User: What surface does this minibinder cover on its target, a CheW-like domain-containing protein from Erysipelotrichaceae?

Target: MKNGEQDRQALAVTCGNVIVLLPIQMVKKVYAMEQVKGKNENQYLLEGVEYSGYFLYELLKQDKEMVNYAILIQCDDWDYILFVAKVLNVILLDEPCTLPFYMQRPPFSYIETCYPLDTQKIGYQLDLDELLHQHQIIDREAVYGK

Starting binder: MSKEELEKMLEILEEAEEELEEIFEELFKEVSKADGKNKKKLMNELTFMKDFLNMSIKNLESDIKELLEEVEEEEEE

Co-folded model of the target and the binder:
Amino acid sequence: MKNGEQDRQALAVTCGNVIVLLPIQMVKKVYAMEQVKGKNENQYLLEGVEYSGYFLYELLKQDKEMVNYAILIQCDDWDYILFVAKVLNVILLDEPCTLPFYMQRPPFSYIETCYPLDTQKIGYQLDLDELLHQHQIIDREAVYGK
Amino acid sequence: MSKEELEKMLEILEEAEEELEEIFEELFKEVSKADGKNKKKLMNELTFMKDFLNMSIKNLESDIKELLEEVEEEEEE
């Protein structure tokens, strides 16, 4: 074993033609949409536990699409559901690409790193906290002092 | 802006997305004919640019759709 965490794995999911990489440490469990029960606006039940749910296509401002999977995301302070169109596979993250300058600026500052997957395919690892912050206009406690 | 003007802008952007898809298909075909290590670099650069342009156009469409919702809400009584 070299350098502590020597194997990085991510779950590859899709949003339109964009491939998003979710580090496996953030993924608590993957559910089929049939296992998800709506409770009220923006609240869902997985195995009897209530979570906020967010659609990846809305977060990335892509066209609405059928979501087939609910991914329970574990973040520092809370767990939430990320709804995605497809789950591809778990991949080993090897060598990241250099993200072009024009993708390192707003509104794309939520892109953290990227990895070449195959010909004509790049996977994007997102800073989900930043992405959710950009979309949470009601999160006034997080913008304290502004 | 009026509802009609905003809807026209969406039509223009949707047409632009279709045209860009065709352009990138042609560009990828040309790079696919190349040999050597520059091919991989060019493929990556084209893929980044395609992704960036698509995401940028979708962001603009999203902004226009929000404006359309505001105009439609003002028309509801």
């Amino acid at each position: 074993m070299k350098n502590g965490e020597q194997d990085r794995q991510a779950l590859a999911v899709t949003c339109g033609n964009v491939i998003v990489l979710l580090p496996i440490q953030m993924v608590k469990k993957v559910y089929a949409m049939e296992q998800v029960k709506g409770k009220n606006e923006n609240q869902y039940l997985l195995e009897g536990v209530e979570y906020s749910g967010y659609f990846l296509y809305e977060l990335l401002k892509q066209d609405k699409e059928m979501v087939n999977y609910a991914i329970l995301i574990q973040c520092d302070d809370w767990d939430y559901i990320l709804f995605v169109a497809k789950v591809l596979n778990v991949i080993l993250l090897d060598e990241p690409c250099t993200l072009p300058f024009y993708m390192q600026r707003p509104p794309f500052s939520y892109i953290e790193t990227c990895y070449p997957l195959d010909t004509q395919k790049i996977g994007y690892q997102l800073d989900l906290d930043e992405l959710l912050h950009q979309h949470q206009i009601i999160d006034r406690e997080a913008v304290y002092g502004k | 802006m009026s509802k009609e003007e905003l809807e026209k802008m969406l039509e223009i952007l949707e047409e632009a997305e279709e045209e860009l898809e065709e352009i990138f298909e042609e560009l990828f075909k040309e790079v696919s004919k190349a040999d050597g290590k520059n091919k991989k670099k060019l493929m990556n650069e084209l893929t980044f640019m395609k992704d960036f342009l698509n995401m940028s156009i979708k962001n603009l469409e999203s902004d226009i759709k929000e404006l359309l919702e505001e105009v439609e809400e003002e028309e509801e009584e």

Reply: It covers a largely hydrophobic patch, including target P100, Y102, M103, F108, I122 and Y124, and a polar loop carrying target K61 and D63. The binder's second helix makes most of the contacts, with F48 and F52 on the patch and K58 at the loop. All structures and effects here come from comparing computed models of the interface, not from measurement.

User: Does the first trial, F52->V with D63->E, reduce predicted affinity?

Reply: Yes, predicted affinity falls sharply. Binder V52 still meets target Y102, M103 and F108, but probably fills the space less well than a phenyl ring. Binder E63 loses aspartate's faint contact with target K61. Neither mutation is isolated, and both are discarded.

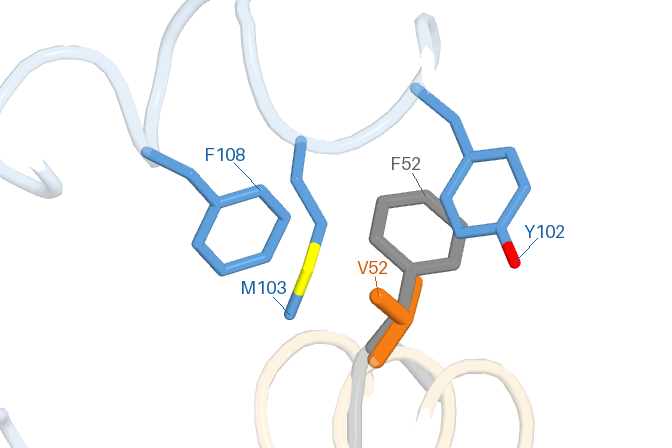
F52->V beside target Y102, M103 and F108, with the old side chain gray, the new one orange and target residues blue. In every panel, a dashed line is a polar contact in that particular model; only those that persist from model to model count as bonds in the text.

User: Up, down, or flat: modelled binding after N54->E and S62->Y?

Reply: Up, in the model. Binder E54 grazes target N17, where asparagine had no stable partner. Binder Y62 rests against target K61 as serine did, perhaps giving the lysine's carbon chain more surface. The backbone of binder M49 also gains a hydrogen bond to target Y102. Either mutation could be responsible, and both enter the best design so far.

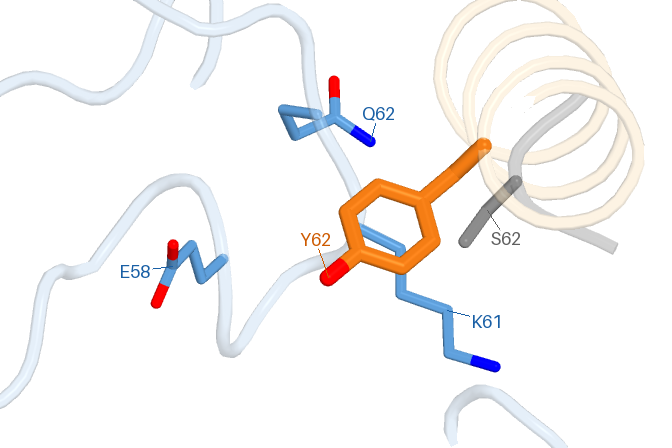
S62->Y beside target E58, K61 and Q62.

User: Is E45->L with Y62->F predicted to be affinity-enhancing, affinity-reducing, or neutral?

Reply: Neutral, by prediction, so neither is kept. Binder position 45 only brushes target Y102 either way. Binder F62 holds the contact with target K61 and adds target E58, suggesting that the tyrosine hydroxyl is dispensable.

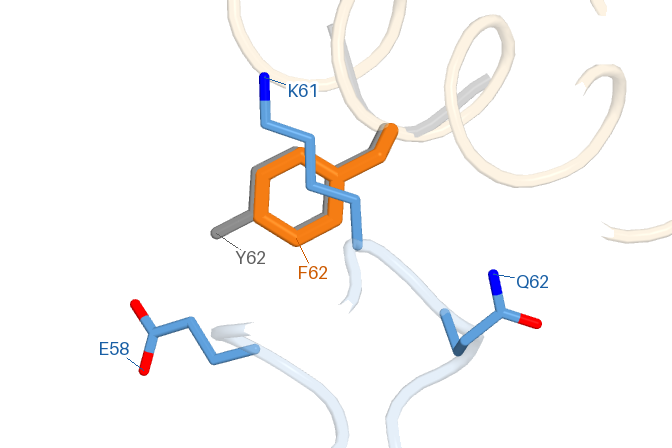
Y62->F beside target E58, K61 and Q62.

User: Is it true that K58->G with Y62->F leaves predicted binding unaffected?

Reply: Yes, the prediction is essentially unchanged, and neither is adopted. Glycine gives up binder K58's salt bridge to target D63. New hydrogen bonds from the backbones of binder M55 and N59 to target Q62 and K61, respectively, may compensate.

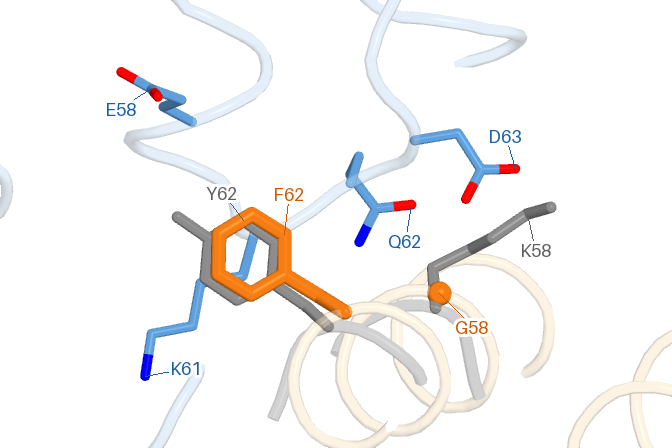
K58->G and Y62->F beside target E58, K61, Q62 and D63.

User: Should I expect E45->L with K58->H to leave binding intact, or change it?

Reply: Expect a change for the worse. Binder L45 again just skims target Y102. Binder H58 hydrogen-bonds to target Q62 but lacks lysine's salt bridge to target D63. The glycine variant loses that bridge too without a net cost, so the contacts don't explain this drop. The pair is set aside.

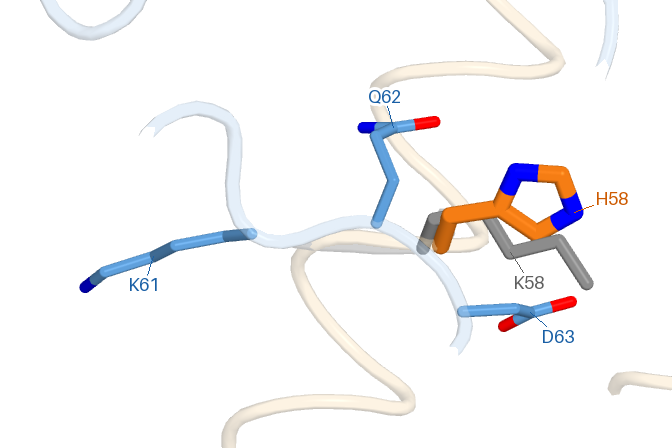
K58->H beside target K61, Q62 and D63.

User: Does M49->I with F52->Y sacrifice computed binding strength?

Reply: No, computed strength is preserved, though neither is retained. Binder I49 stays against target Y102 without methionine's backbone hydrogen bond. Binder Y52 meets target Y102, M103 and F108 just as phenylalanine does, consistent with either ring suiting this partly aromatic surface.

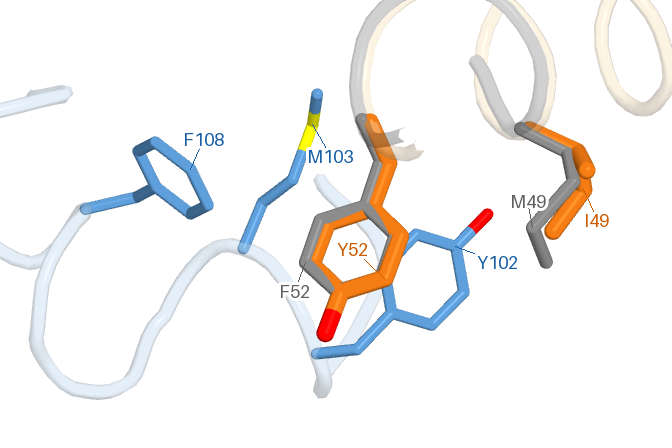
M49->I and F52->Y beside target Y102, M103 and F108.

User: Does F48->L with M55->Y reduce modelled affinity?

Reply: Yes, modelled affinity decreases, and the binder sits differently. Binder F48 lies among target C97, P100, C114, I122 and Y124, whereas L48 ends up at target N17. Binder position 55 leaves target V18 and F108, its tyrosine hydrogen-bonding to target D63. With the whole binder displaced, neither mutation can be singled out, and both are dropped.

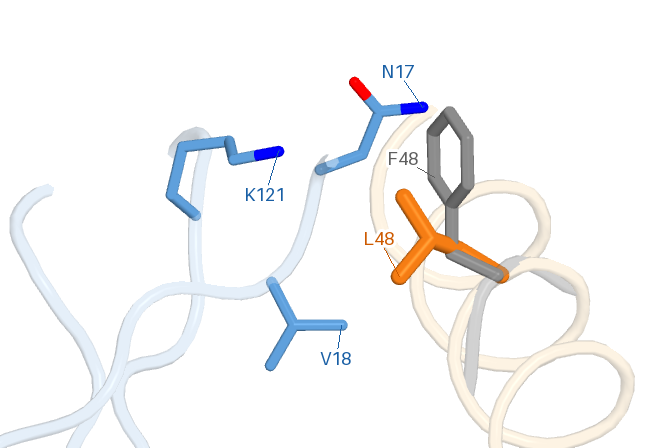
F48->L near target N17, V18 and K121, with the old binder laid onto the new pose.

User: Up, down, or flat: predicted binding after S56->F and N59->E?

Reply: Down, by prediction, so neither stays. Binder F56 lies against target P107 and F108, where serine only grazes the latter. Binder E59 hydrogen-bonds to target Y110 but loses asparagine's bonds to the backbone of target L60 and K61. An amide can donate hydrogen bonds and a carboxylate cannot, which may outweigh the added packing.

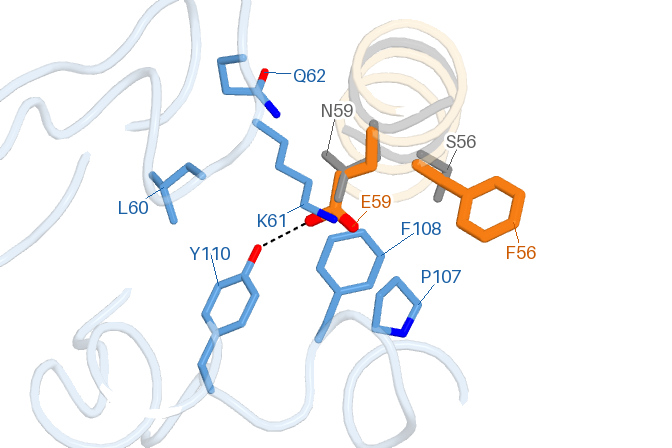
S56->F and N59->E beside target L60, K61, P107, F108 and Y110.

User: Classify the prediction for N59->Y with D63->S as affinity-enhancing, affinity-reducing, or neutral.

Reply: Affinity-reducing, in the model. Binder Y59 hydrogen-bonds to target K61 and reaches target P107, but asparagine's bonds to the loop backbone are gone. Binder S63 also loses aspartate's salt bridge to target K61. Either loss could matter, and the best design so far stands.

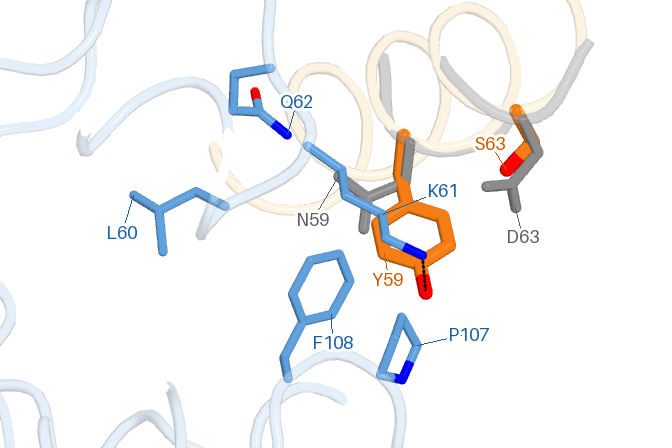
N59->Y and D63->S beside target L60, K61 and P107.

User: Is it true that F28->R with Y62->N leaves computed binding unaffected?

Reply: No, computed binding drops. On the binder's first helix, R28 hardly reaches target Q120, which phenylalanine leans against, and binder T47 loses that contact too. Binder N62 trades ring packing against target K61 for a hydrogen bond to its backbone. Lost packing at either site is a plausible cause, and neither mutation is kept.

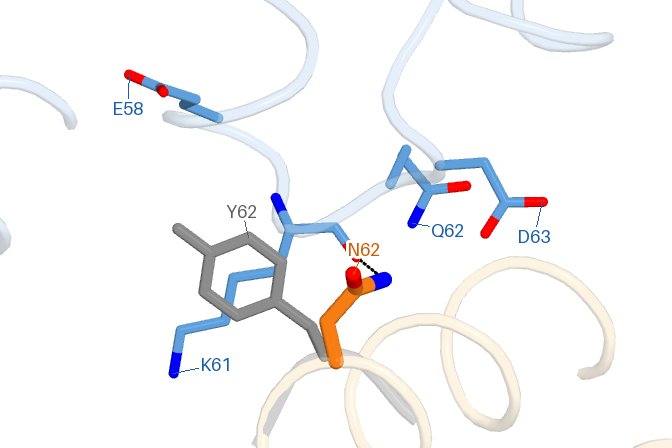
Y62->N beside target E58, K61, Q62 and D63.

User: Should I expect N44->R with E61->K to leave binding intact, or change it?

Reply: Expect a change for the better. Binder N44 only brushes target I122, while the longer arginine lies against target C97 and P116. Binder E61 puts a negative charge near target D63, and lysine turns that likely repulsion into a salt bridge. Both may contribute, and both join the best design so far.

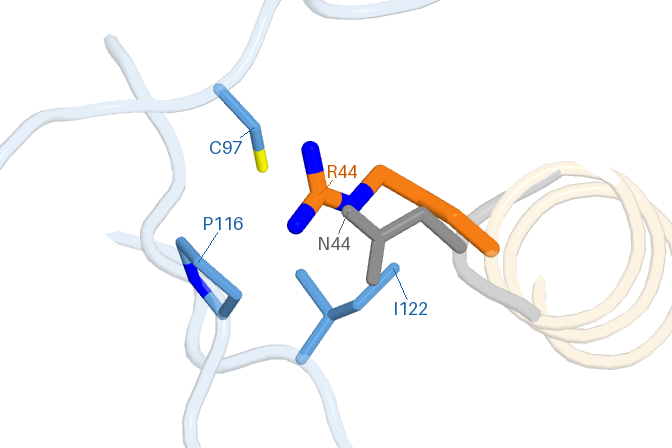
N44->R beside target C97, P116 and I122.

User: Does F52->M with Y62->K sacrifice predicted binding strength?

Reply: Yes, predicted strength is sacrificed, so both are discarded. Binder M52 keeps phenylalanine's partners, and binder K62 replaces tyrosine's packing against target E58 with a salt bridge. However, binder N59 loses its hydrogen bonds to the backbone of target L60 and K61. That loss, or exchanging rings for flexible chains, may be the cost.

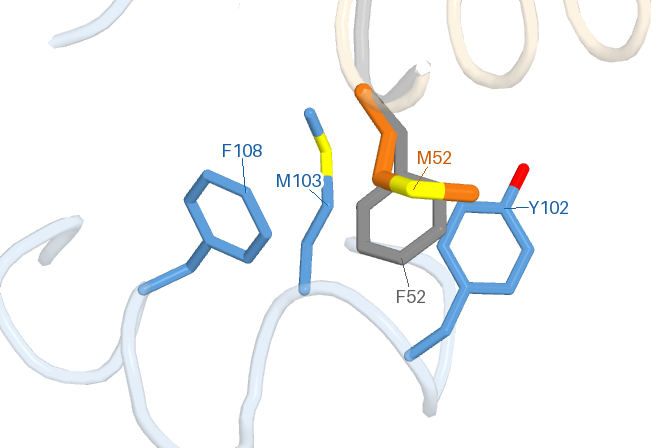
F52->M beside target Y102, M103 and F108.

User: Does F48->A with K58->E reduce computed affinity?

Reply: Yes, computed affinity falls steeply. The binder shifts, and neither new residue keeps a stable contact. Alanine is probably too small for the hydrophobic cluster around binder F48, while glutamate would repel target D63, lysine's salt-bridge partner. The trial cannot separate these effects, and neither mutation carries forward.

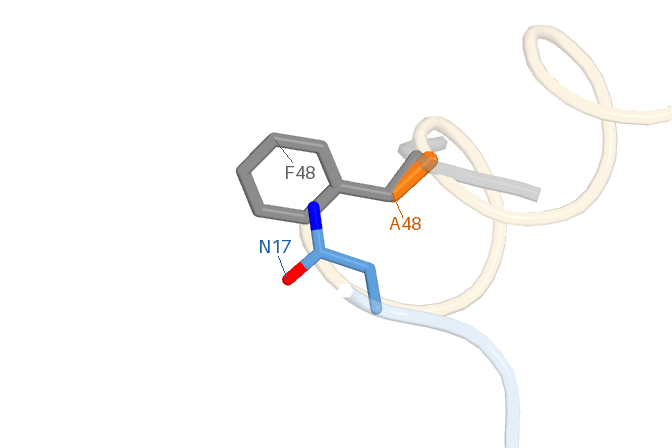
F48->A with target N17, the old binder laid onto the new pose.

User: Up, down, or flat: modelled binding after R44->K and F48->Y?

Reply: Down, in the model, so neither is adopted. Binder K44 merely skims target C97 and I122, losing arginine's contact with target P116. Binder Y48 hydrogen-bonds to the backbone of target T98 but no longer presses against target C97, L99 or Y124. Accommodating the hydroxyl may pull the ring from its best fit.

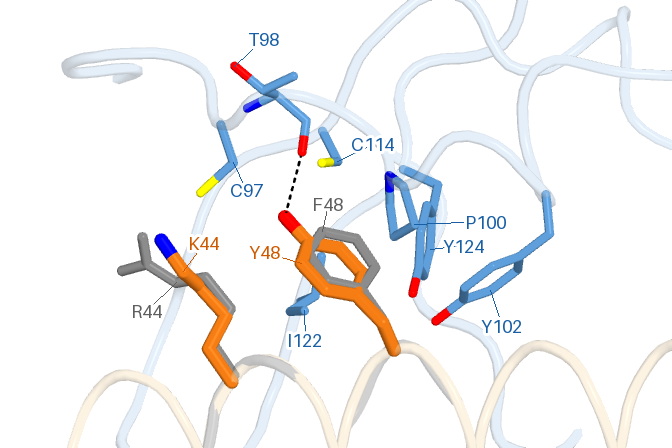
R44->K and F48->Y beside target C97, T98, P100, I122 and Y124.

User: Is R44->F with F48->L predicted to be affinity-enhancing, affinity-reducing, or neutral?

Reply: Neutral, by prediction, and the best design so far stands. Binder F44 keeps arginine's partners and adds target I122. Binder L48 loses target C97, L99 and C114 but stays on the patch, against target P100, M103, I122 and Y124. Leucine is thus tolerated in this pairing, perhaps because the new ring nearby makes up for its smaller size.

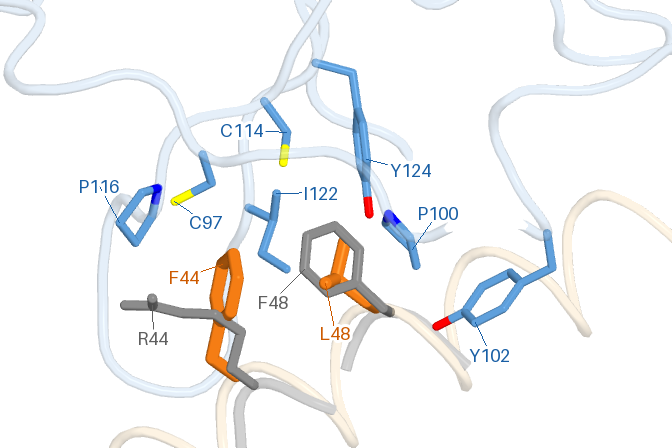
R44->F and F48->L beside target C97, P100, P116, I122 and Y124.

User: Is it true that F48->H with K58->Y leaves predicted binding unaffected?

Reply: No, predicted binding drops greatly. Binder H48 keeps much of phenylalanine's neighborhood and hydrogen-bonds to target Y124, but a polar ring probably suits this greasy site poorly. Binder Y58 still touches target Q62 and D63, yet the salt bridges to target D63 from binder positions 58 and 61 both vanish. Both mutations are dropped.

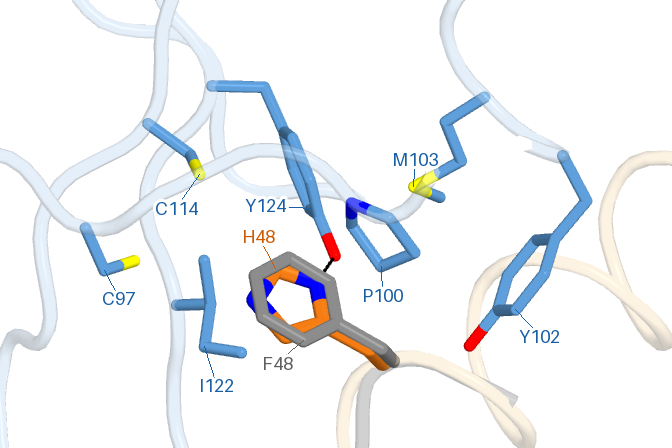
F48->H beside target P100, C114, I122 and Y124.

User: Should I expect D51->E with Y62->L to leave binding intact, or change it?

Reply: Expect a change for the worse, so neither is kept. Binder E51 preserves aspartate's hydrogen bond to target Y124, while binder L62 keeps target K61 but loses target E58. Salt bridges also disappear between binder K61 and target D63, and between binder D63 and target K61, suggesting a poorer fit along the loop.

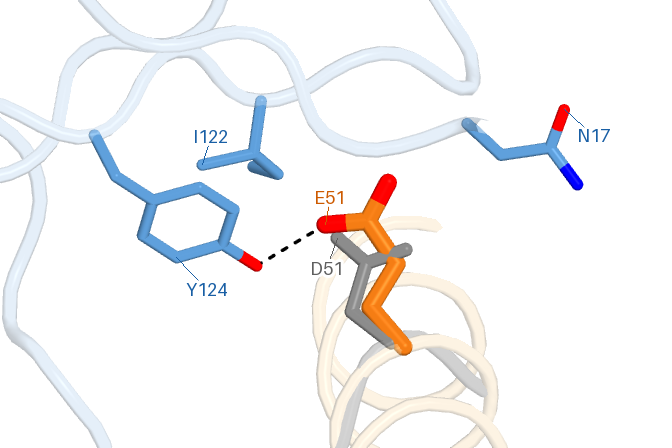
D51->E beside target N17, I122 and Y124.

User: Which design comes out best overall?

Reply: The one carrying N44->R, N54->E, E61->K and S62->Y. It is predicted to bind better than the start, with a confidently modelled interface.

Final binder: MSKEELEKMLEILEEAEEELEEIFEELFKEVSKADGKNKKKLMRELTFMKDFLEMSIKNLKYDIKELLEEVEEEEEE

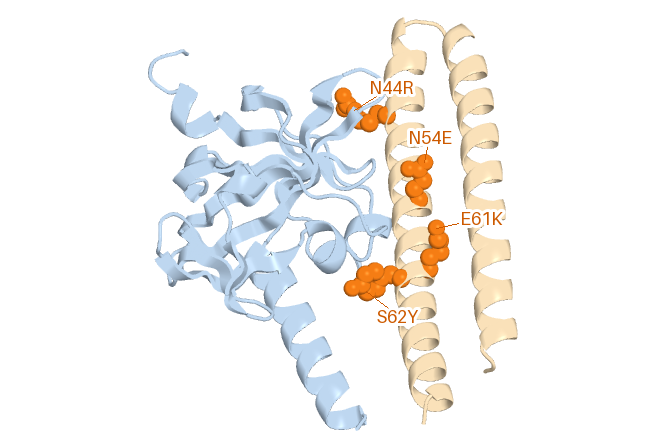
The whole final complex, with the target pale blue, the binder pale orange and side chains that differ from the start as orange spheres.

User: What does this target want from a binder?

Reply: The predictions favor a helix that is nonpolar over the patch and matches the loop's charges and backbone, though paired mutations make each position's preference an inference.

Over the patch, they favor a large hydrophobic residue at binder position 48, either phenylalanine or leucine accompanied by binder F44. They also favor an aromatic ring at binder 52, and arginine or phenylalanine at binder 44 to reach target C97 and P116. Binder F28 against target Q120 and binder D51 bonded to target Y124 round out this region.

At the loop, they favor binder N59 for hydrogen bonds to the target backbone, tyrosine or phenylalanine at binder 62, and binder K61 opposite target D63. Binder K58 pairs with that aspartate too, although glycine is tolerated there alongside binder F62.

The variants predicted to fare worst put alanine or histidine at binder 48 while replacing binder K58, or include valine at binder 52. The predictions also discourage replacing binder N59, removing the ring at binder 62, or placing acidic residues opposite target D63.